Designing a minibinder against the YdhG-like domain-containing protein of Paucilactobacillus suebicus

Target sequence: MDSLADFFKNINDDDQRKQLHDVLDWITERFPHLRLALVNESPMFTDHKTDIIEFNATEGGIVLISKSKGFEQFKDDISAAGYLKTKDSITIPWQKEIDYGLLDEIIAWQVQMNSNTESYWR

Starting binder sequence: MPDYPAVTEASLEAKSPEQIRKRKEIAEQILDAQRQQGTSTPEDVALWAERAEEYRKYDERLRRQ

Predicted complex (target, then binder):
């Protein structure tokens, strides 16, 4: 298994690499109970046995992936931030600012609602 | 390193009434889950209680207009 350092080396653009690294660092500091590891060669935050949110870098931007209902709960806020949304993903274009307030609420929703919804993925 | 996100007057004014109502509902749901689970720090519970109250107050202001 390759390390997170190897994952970041595959991001050729220095600004993009730093932006994603800063986002992952912010999450680690804000949610210190989450564990960060590579899962299928992508960074994944887990809470105990529950997958909370996965990150990837694409040419279009940072892609956030989660199977929970959290992204749908925030669809209007995601659209207002200028982000692209699918059922299970959000793409933050590289030229857009990271809305950490929105990210905080989405991740908190994922962490807190898993036991209430009795849903889990993977 | 960015500061932790806070509910400010500017952030409230940037949202539609529907967004405010949804944010209030979300904050209340998170707070309720924290109280049921008992696994959150007191600081995090206080944060979500404050956010829920700020959204609730602003939602009420919008409804009186």
């Amino acid at each position: 298994m390759d390390s997170l350092a190897d994952f970041f080396k595959n991001i050729n653009d220095d600004d993009q690499r730093k932006q994603l690294h800063d986002v992952l660092d912010w999450i680690t500091e804000r949610f210190p109970h989450l564990r960060l590891a590579l899962v299928n060669e992508s960074p994944m935050f887990t809470d105990h046995k529950t997958d909370i949110i996965e990150f990837n870098a694409t040419e279009g931007g940072i892609v956030l992936i989660s199977k929970s209902k959290g992204f749908e709960q925030f669809k209007d806020d995601i659209s207002a931030a200028g982000y692209l949304k699918t059922k299970d993903s959000i793409t933050i274009p590289w030229q857009k600012e990271i809305d950490y307030g929105l990210l905080d609420e989405i991740i908190a929703w994922q962490v807190q609602m898993n036991s209430n919804t009795e849903s889990y993925w993977r | 390193m960015p500061d932790y996100p806070a509910v400010t007057e500017a952030s409230l004014e940037a949202k539609s009434p529907e967004q405010i109502r949804k944010r209030k509902e979300i904050a209340e749901q998170i707070l309720d889950a924290q109280r049921q689970q008992g696994t959150s720090t007191p600081e995090d519970v206080a944060l979500w209680a404050e956010r829920a109250e700020e959204y609730r107050k602003y939602d009420e202001r919008l409804r009186r207009q």

All structures here, and all verdicts on whether a replacement helps or harms binding, are computed rather than measured.

The first trial gives the binder serine in place of Met1 and lysine in place of Gln37. Met1 rests against the target's Glu29, while Gln37, in helix 2, hydrogen-bonds to the target's Ser115 and Gln112 backbone. Predicted binding is stronger, and this design becomes the current lead. Ser1 only grazes Glu29, and Lys37 hydrogen-bonds to the target backbone at Val111 and Gln112. Lysine's amino group suits backbone carbonyls, which may explain the gain, though neither replacement is tested alone.

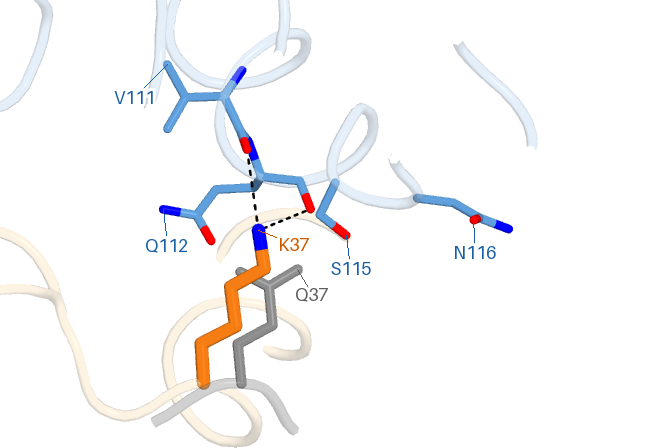
Lysine in place of Gln37 near target Val111, Gln112, Ser115 and Asn116, with the old side chain gray, the new one orange and target residues blue. Throughout, dashed lines are the polar contacts of just the one model drawn; only those that persist from model to model count as bonds in the text.

Trial 2 puts valine in place of Pro2 and serine in place of Ala33. Pro2, in the opening loop, lies against target Trp26 and Glu29; Ala33, in helix 2, brushes target Gln112 and Met113. Predicted binding is essentially unchanged, so the current lead stays. Val2 meets target Glu29 and Arg30, and Ser33 hydrogen-bonds to target Gln112 and Asn116. The new bonds may do little more than replace bonds to water.

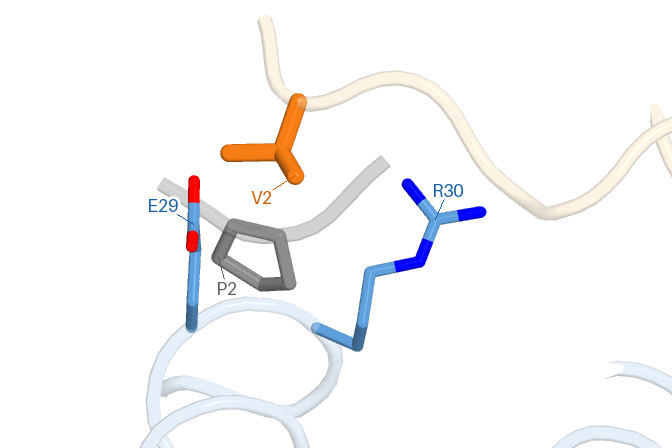
Valine in place of Pro2 near target Glu29 and Arg30, with the old binder laid onto the new pose.

Trial 3 tests leucine in place of Arg51, a helix 3 residue that forms a salt bridge with target Asp104. The replacement is predicted to impair binding severely and is dropped. The binder can no longer be placed reliably on the target. Leucine cannot pair with a carboxylate, so this acidic patch probably needs a positive partner.

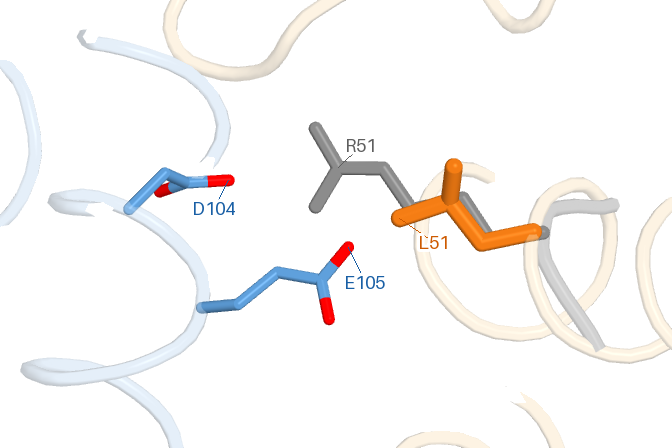
Leucine in place of Arg51, laid onto the earlier pose, near target Asp104 and Glu105.

Trial 4 puts tyrosine in place of Asp44, which reaches from helix 3 to make a salt bridge with target Arg30. The modelled interaction gets much weaker, and Asp44 stays. No dependable arrangement of the complex emerges. The likely cause is the lost charge pair, perhaps compounded by the ring's bulk.

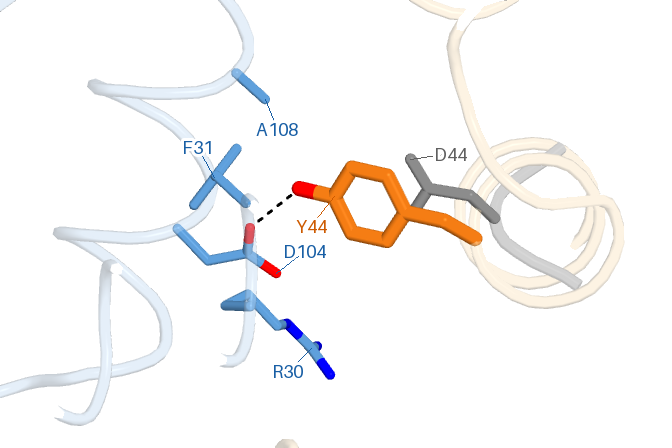
Tyrosine in place of Asp44 near target Arg30, Phe31, Asp104 and Ala108.

Trial 5 combines leucine in place of Tyr4, leucine in place of Ile26 and methionine in place of Gln29. Tyr4, in the opening loop, leans on target Arg30. In helix 2, Ile26 sits against target Gln73, Phe74 and Trp109, and Gln29 skims target Trp109 and Met113. The predicted effect is negative, and none is kept. The binder's position becomes uncertain, and the loss cannot be assigned to one replacement.

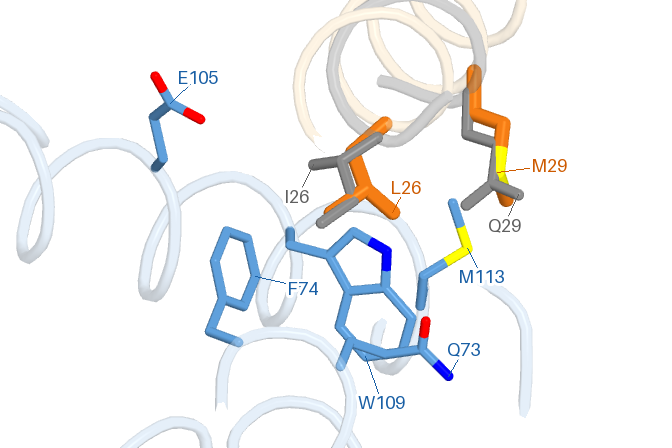
Leucine in place of Ile26 and methionine in place of Gln29 near target Gln73, Phe74, Glu105, Trp109 and Met113.

Trial 6 alters helix 2 with alanine in place of Arg23 and glutamate in place of Ala33. Arg23 forms salt bridges with target Asp77 and Glu105, while Ala33 lightly touches target Gln112 and Met113. Predicted binding is far weaker, and the pair is discarded. There is no trustworthy structure to inspect, but removing a positive charge and adding a negative one plausibly suits this acidic surface poorly.

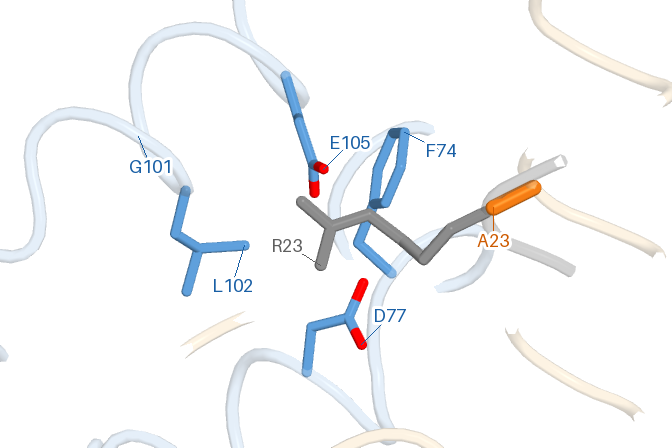
Alanine in place of Arg23 near target Phe74, Asp77, Gly101, Leu102 and Glu105.

Trial 7 isolates leucine in place of Ile26, the residue lying against target Gln73, Phe74 and Trp109. This is predicted to diminish binding, so isoleucine remains. The complex is too uncertain to reveal new contacts. The two side chains are equal in size but branch differently, and isoleucine may fit this aromatic patch better in the current lead.

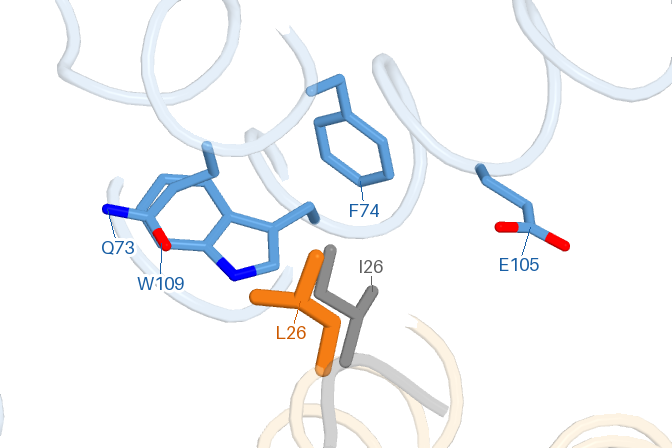
Leucine in place of Ile26 near target Gln73, Phe74, Glu105 and Trp109.

Trial 8 joins leucine in place of Ile26 with lysine in place of Ala14, in helix 1, and glutamate in place of Ala46, in helix 3. Ile26 occupies the aromatic patch, and neither alanine has a lasting contact with the target. The modelled interaction gets weaker, and the current lead stands. Leu26 still reaches target Gln73, Phe74 and Trp109, while the new charged residues find no regular partner. The contacts do not explain the loss, though it agrees with leucine's effect alone.

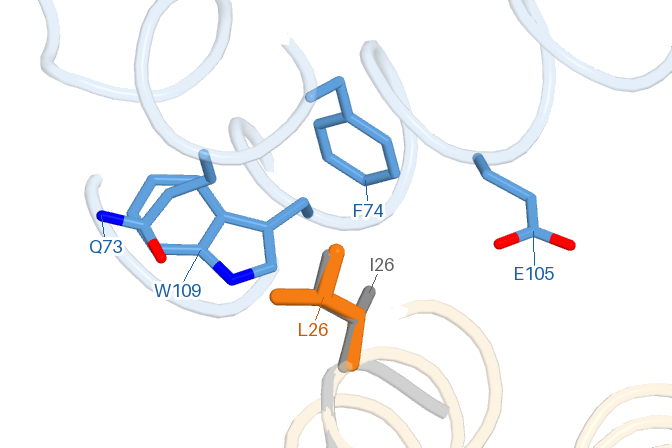
Leucine in place of Ile26 beside target Gln73, Phe74, Glu105 and Trp109.

Trial 9 uses glutamate in place of Pro5 and methionine in place of Asp44. Pro5, in the opening loop, rests on target Tyr100 and Gly101, and Asp44 pairs with target Arg30. The predicted effect is strongly negative, and both are dropped. The binder has no well-defined placement. Methionine, like tyrosine, removes the charge facing Arg30, although Glu5 could also contribute by bringing an acid near target Asp104.

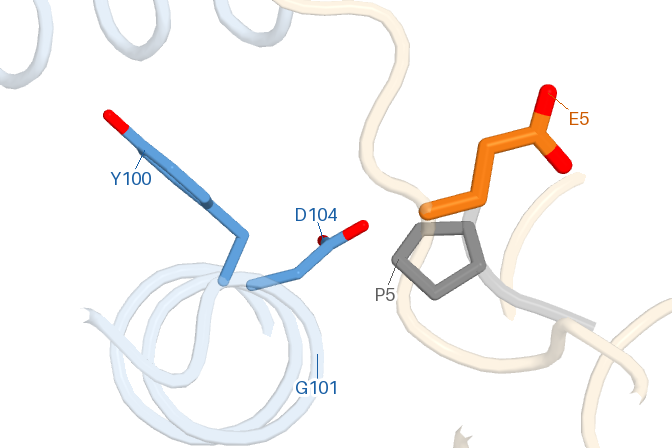
Glutamate in place of Pro5 near target Tyr100, Gly101 and Asp104.

Trial 10 puts glycine in place of Asp3, a loop residue grazing target Trp26, and tyrosine in place of Arg51, the partner of target Asp104. Together they are predicted to diminish binding sharply, and neither is kept. The complex cannot be modelled with confidence. Losing the positive charge at binder position 51 is again a likely cause, though glycine may also loosen the loop.

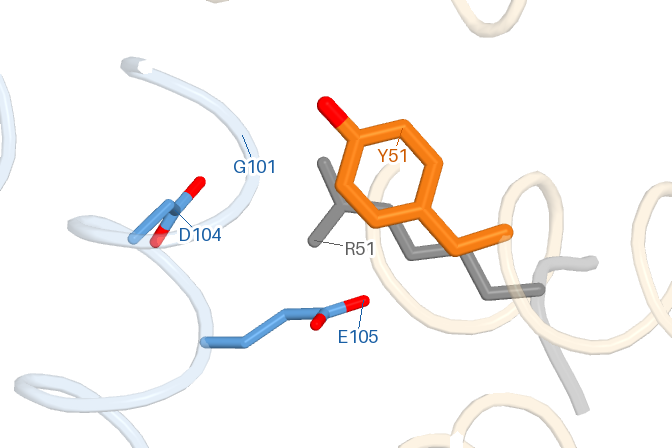
Tyrosine in place of Arg51 near target Gly101, Asp104 and Glu105.

Trial 11 tests phenylalanine in place of Trp48, whose ring extends from helix 3 over target Glu105 and Ala108. Predicted binding is much weaker, so the current lead is retained. No reliable bound structure results. Phenylalanine is smaller and has no polar group, which suggests that a plain hydrocarbon ring is insufficient on this partly charged surface.

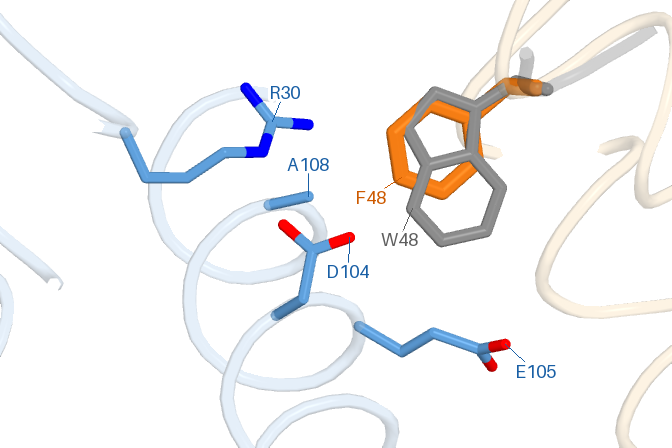
Phenylalanine in place of Trp48 near target Arg30, Asp104, Glu105 and Ala108.

Trial 12 brings valine in place of Ile20, serine in place of Ala33 and tyrosine in place of Trp48. Ile20, in helix 2, has no consistent target partner; Ala33 brushes target Gln112 and Met113; Trp48 covers target Glu105 and Ala108. The set is predicted to boost binding, and all three enter the current lead.

Val20 remains without a partner, and Ser33 hydrogen-bonds to the side chain and backbone of Gln112. Tyr48 keeps tryptophan's packing and adds hydrogen bonds to the side chain and backbone of target Asp104, while binder Arg51 switches its salt bridge from Asp104 to Glu105. Tyrosine's hydroxyl plausibly supplies what phenylalanine lacks, but the gain belongs to the set as a whole.

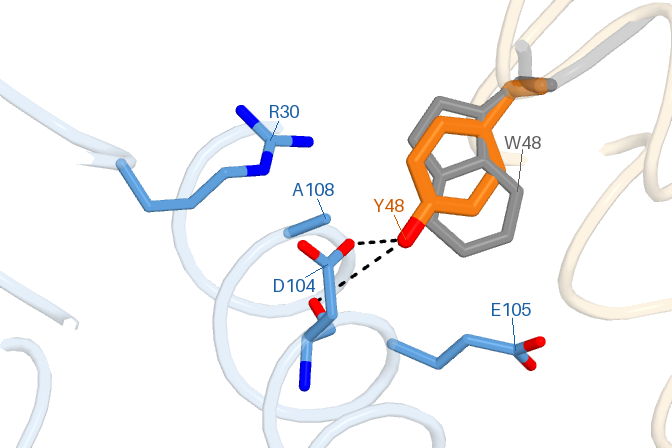
Tyrosine in place of Trp48 near target Arg30, Asp104, Glu105 and Ala108.

Trial 13 puts glutamate in place of Tyr4, glutamate in place of Gln19 and leucine in place of Lys22. Tyr4 touches target Arg30. In helix 2, Gln19 hydrogen-bonds to the backbone of target Asp76, and Lys22 lies along target Gln73. The modelled interaction gets far weaker, and the set is rejected. The binder's placement is unresolved. Each replacement makes it more negative, so repulsion from target acids such as Asp76 and Asp77 is a reasonable inference.

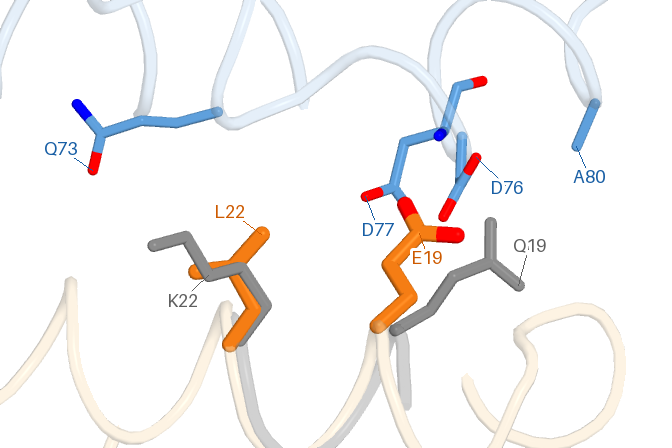
Glutamate in place of Gln19 and leucine in place of Lys22, laid onto the earlier pose, near target Gln73, Asp76, Asp77 and Ala80.

Trial 14 tests glycine in place of Ser1 and alanine in place of Ser40. These loop serines make glancing contact with target Glu29 and Gln112, respectively. The pair is predicted to impair binding, and both serines stay. Gly1 still grazes Glu29, Ala40 has no lasting contact, and binder Lys22 gains a hydrogen bond to target Gln73. These small shifts do not clearly explain the result.

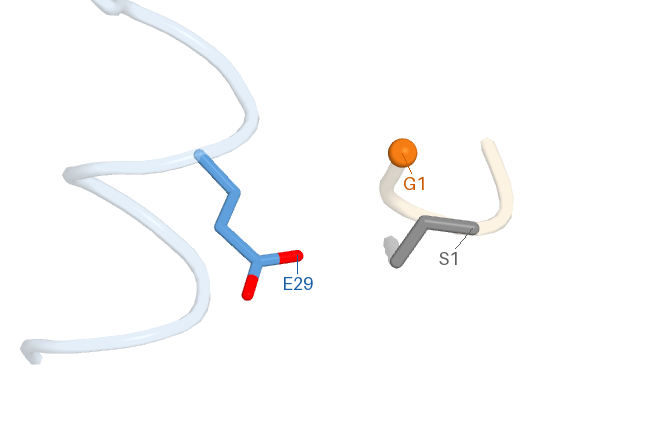
Glycine in place of Ser1 near target Glu29.

Trial 15 puts lysine in place of Arg51, now paired with target Glu105. Predicted binding is much stronger, and Lys51 joins the current lead. It keeps the salt bridge and also lies against Glu105. The binder's opening loop shifts too, with Pro5 meeting target Asp104 and contacts lost at Pro2, Tyr4 and Pro5. Set beside leucine and tyrosine, this suggests that the position needs a positive charge and that slimmer lysine fits better here than arginine.

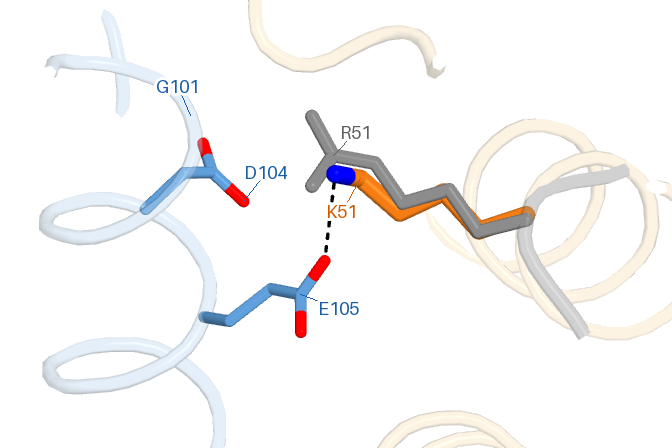
Lysine in place of Arg51 near target Gly101, Asp104 and Glu105.

Trial 16 combines valine in place of Pro2, leucine in place of Tyr4 and methionine in place of Gln29. Pro2 now has no regular partner, Tyr4 skims target Gly101, and Gln29 hydrogen-bonds to target Trp109 and touches target Met113. The predicted effect is neutral, so the current lead stays. Val2 meets target Trp26, Leu4 meets target Arg30, and Met29 lies against Trp109 and Met113. The added nonpolar contact may simply offset the lost hydrogen bond.

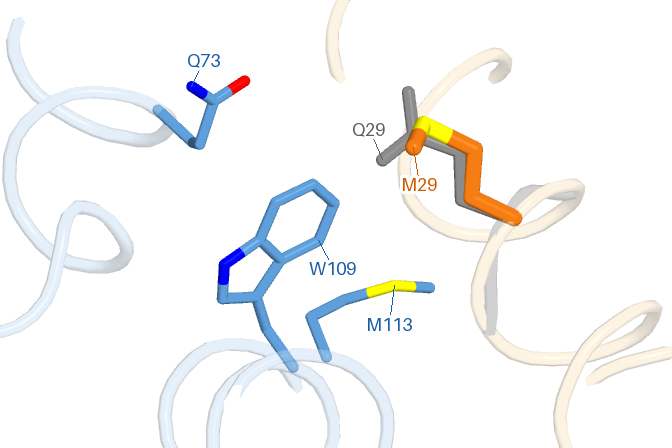
Methionine in place of Gln29 near target Gln73, Trp109 and Met113.

Trial 17 uses valine in place of Pro2, glutamate in place of Asp3 and leucine in place of Ile26. Pro2 lacks a stable contact, Asp3 rests on target Tyr100, and Ile26 meets target Gln73, Phe74 and Trp109. The modelled interaction holds about steady, and nothing is carried forward. Val2 reaches target Trp26, Glu29 and Arg30, Glu3 grazes Trp26, and Leu26 keeps Gln73 and Phe74 but loses Trp109. Extra contact along the opening loop may compensate for leucine's poorer fit.

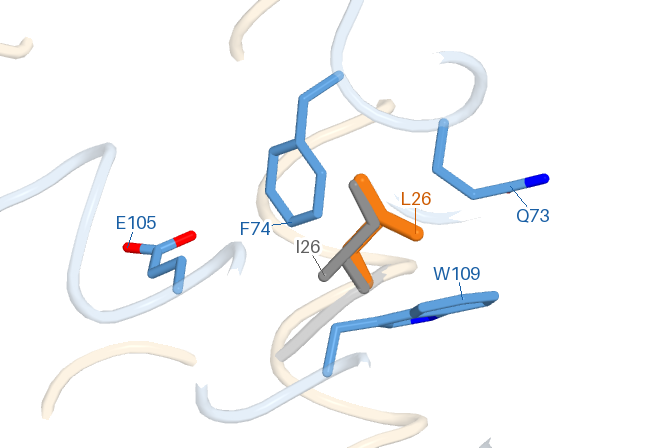
Leucine in place of Ile26 alongside target Gln73, Phe74, Glu105 and Trp109.

Trial 18 puts methionine in place of Gln34 and glutamate in place of Ala46. Gln34, in helix 2, lies against target Gln112 and hydrogen-bonds to it through its own backbone; Ala46 has no persistent contact. The predicted effect is strongly negative, and neither is kept. No convincing bound arrangement emerges. Methionine may suit the polar surroundings of Gln112 poorly, or the added negative charge may be unfavorable; the trial cannot separate these.

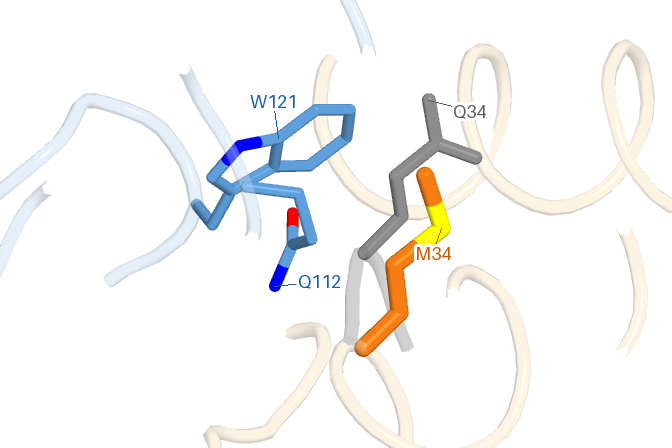
Methionine in place of Gln34 near target Gln112 and Trp121.

The best design overall comes from trial 15. It carries Ser1, Val20, Ser33, Lys37, Tyr48 and Lys51, its interface is modelled with confidence, and its predicted binding is far stronger than that of the starting binder.

Final binder sequence: SPDYPAVTEASLEAKSPEQVRKRKEIAEQILDSQRQKGTSTPEDVALYAEKAEEYRKYDERLRRQ

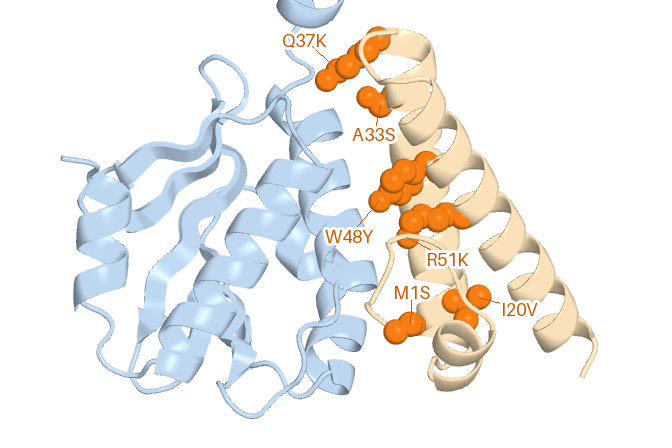
The whole final complex, with the target pale blue, the binder pale orange and side chains that differ from the start as orange spheres.

The predictions favor a binder whose helices 2 and 3 match the target's charges: Arg23 against target Asp77 and Glu105, Asp44 against target Arg30, and a positive residue at position 51, preferably lysine, against target Glu105. At binder position 48 they favor an aromatic ring bearing a polar group, with tyrosine able to hydrogen-bond to target Asp104. Binder Ile26 and Ile30 provide nonpolar packing around target Phe74, Ala108 and Trp109, while the binder's polar Ser33, Gln34, Lys37 and Ser40 hydrogen-bond to target Gln112.

The predictions disfavor removing those salt bridges, phenylalanine at binder position 48 and, in most settings, leucine at position 26. Combinations that make the binder more negative also fare poorly, and those that add nonpolar contacts in the opening loop bring no predicted gain.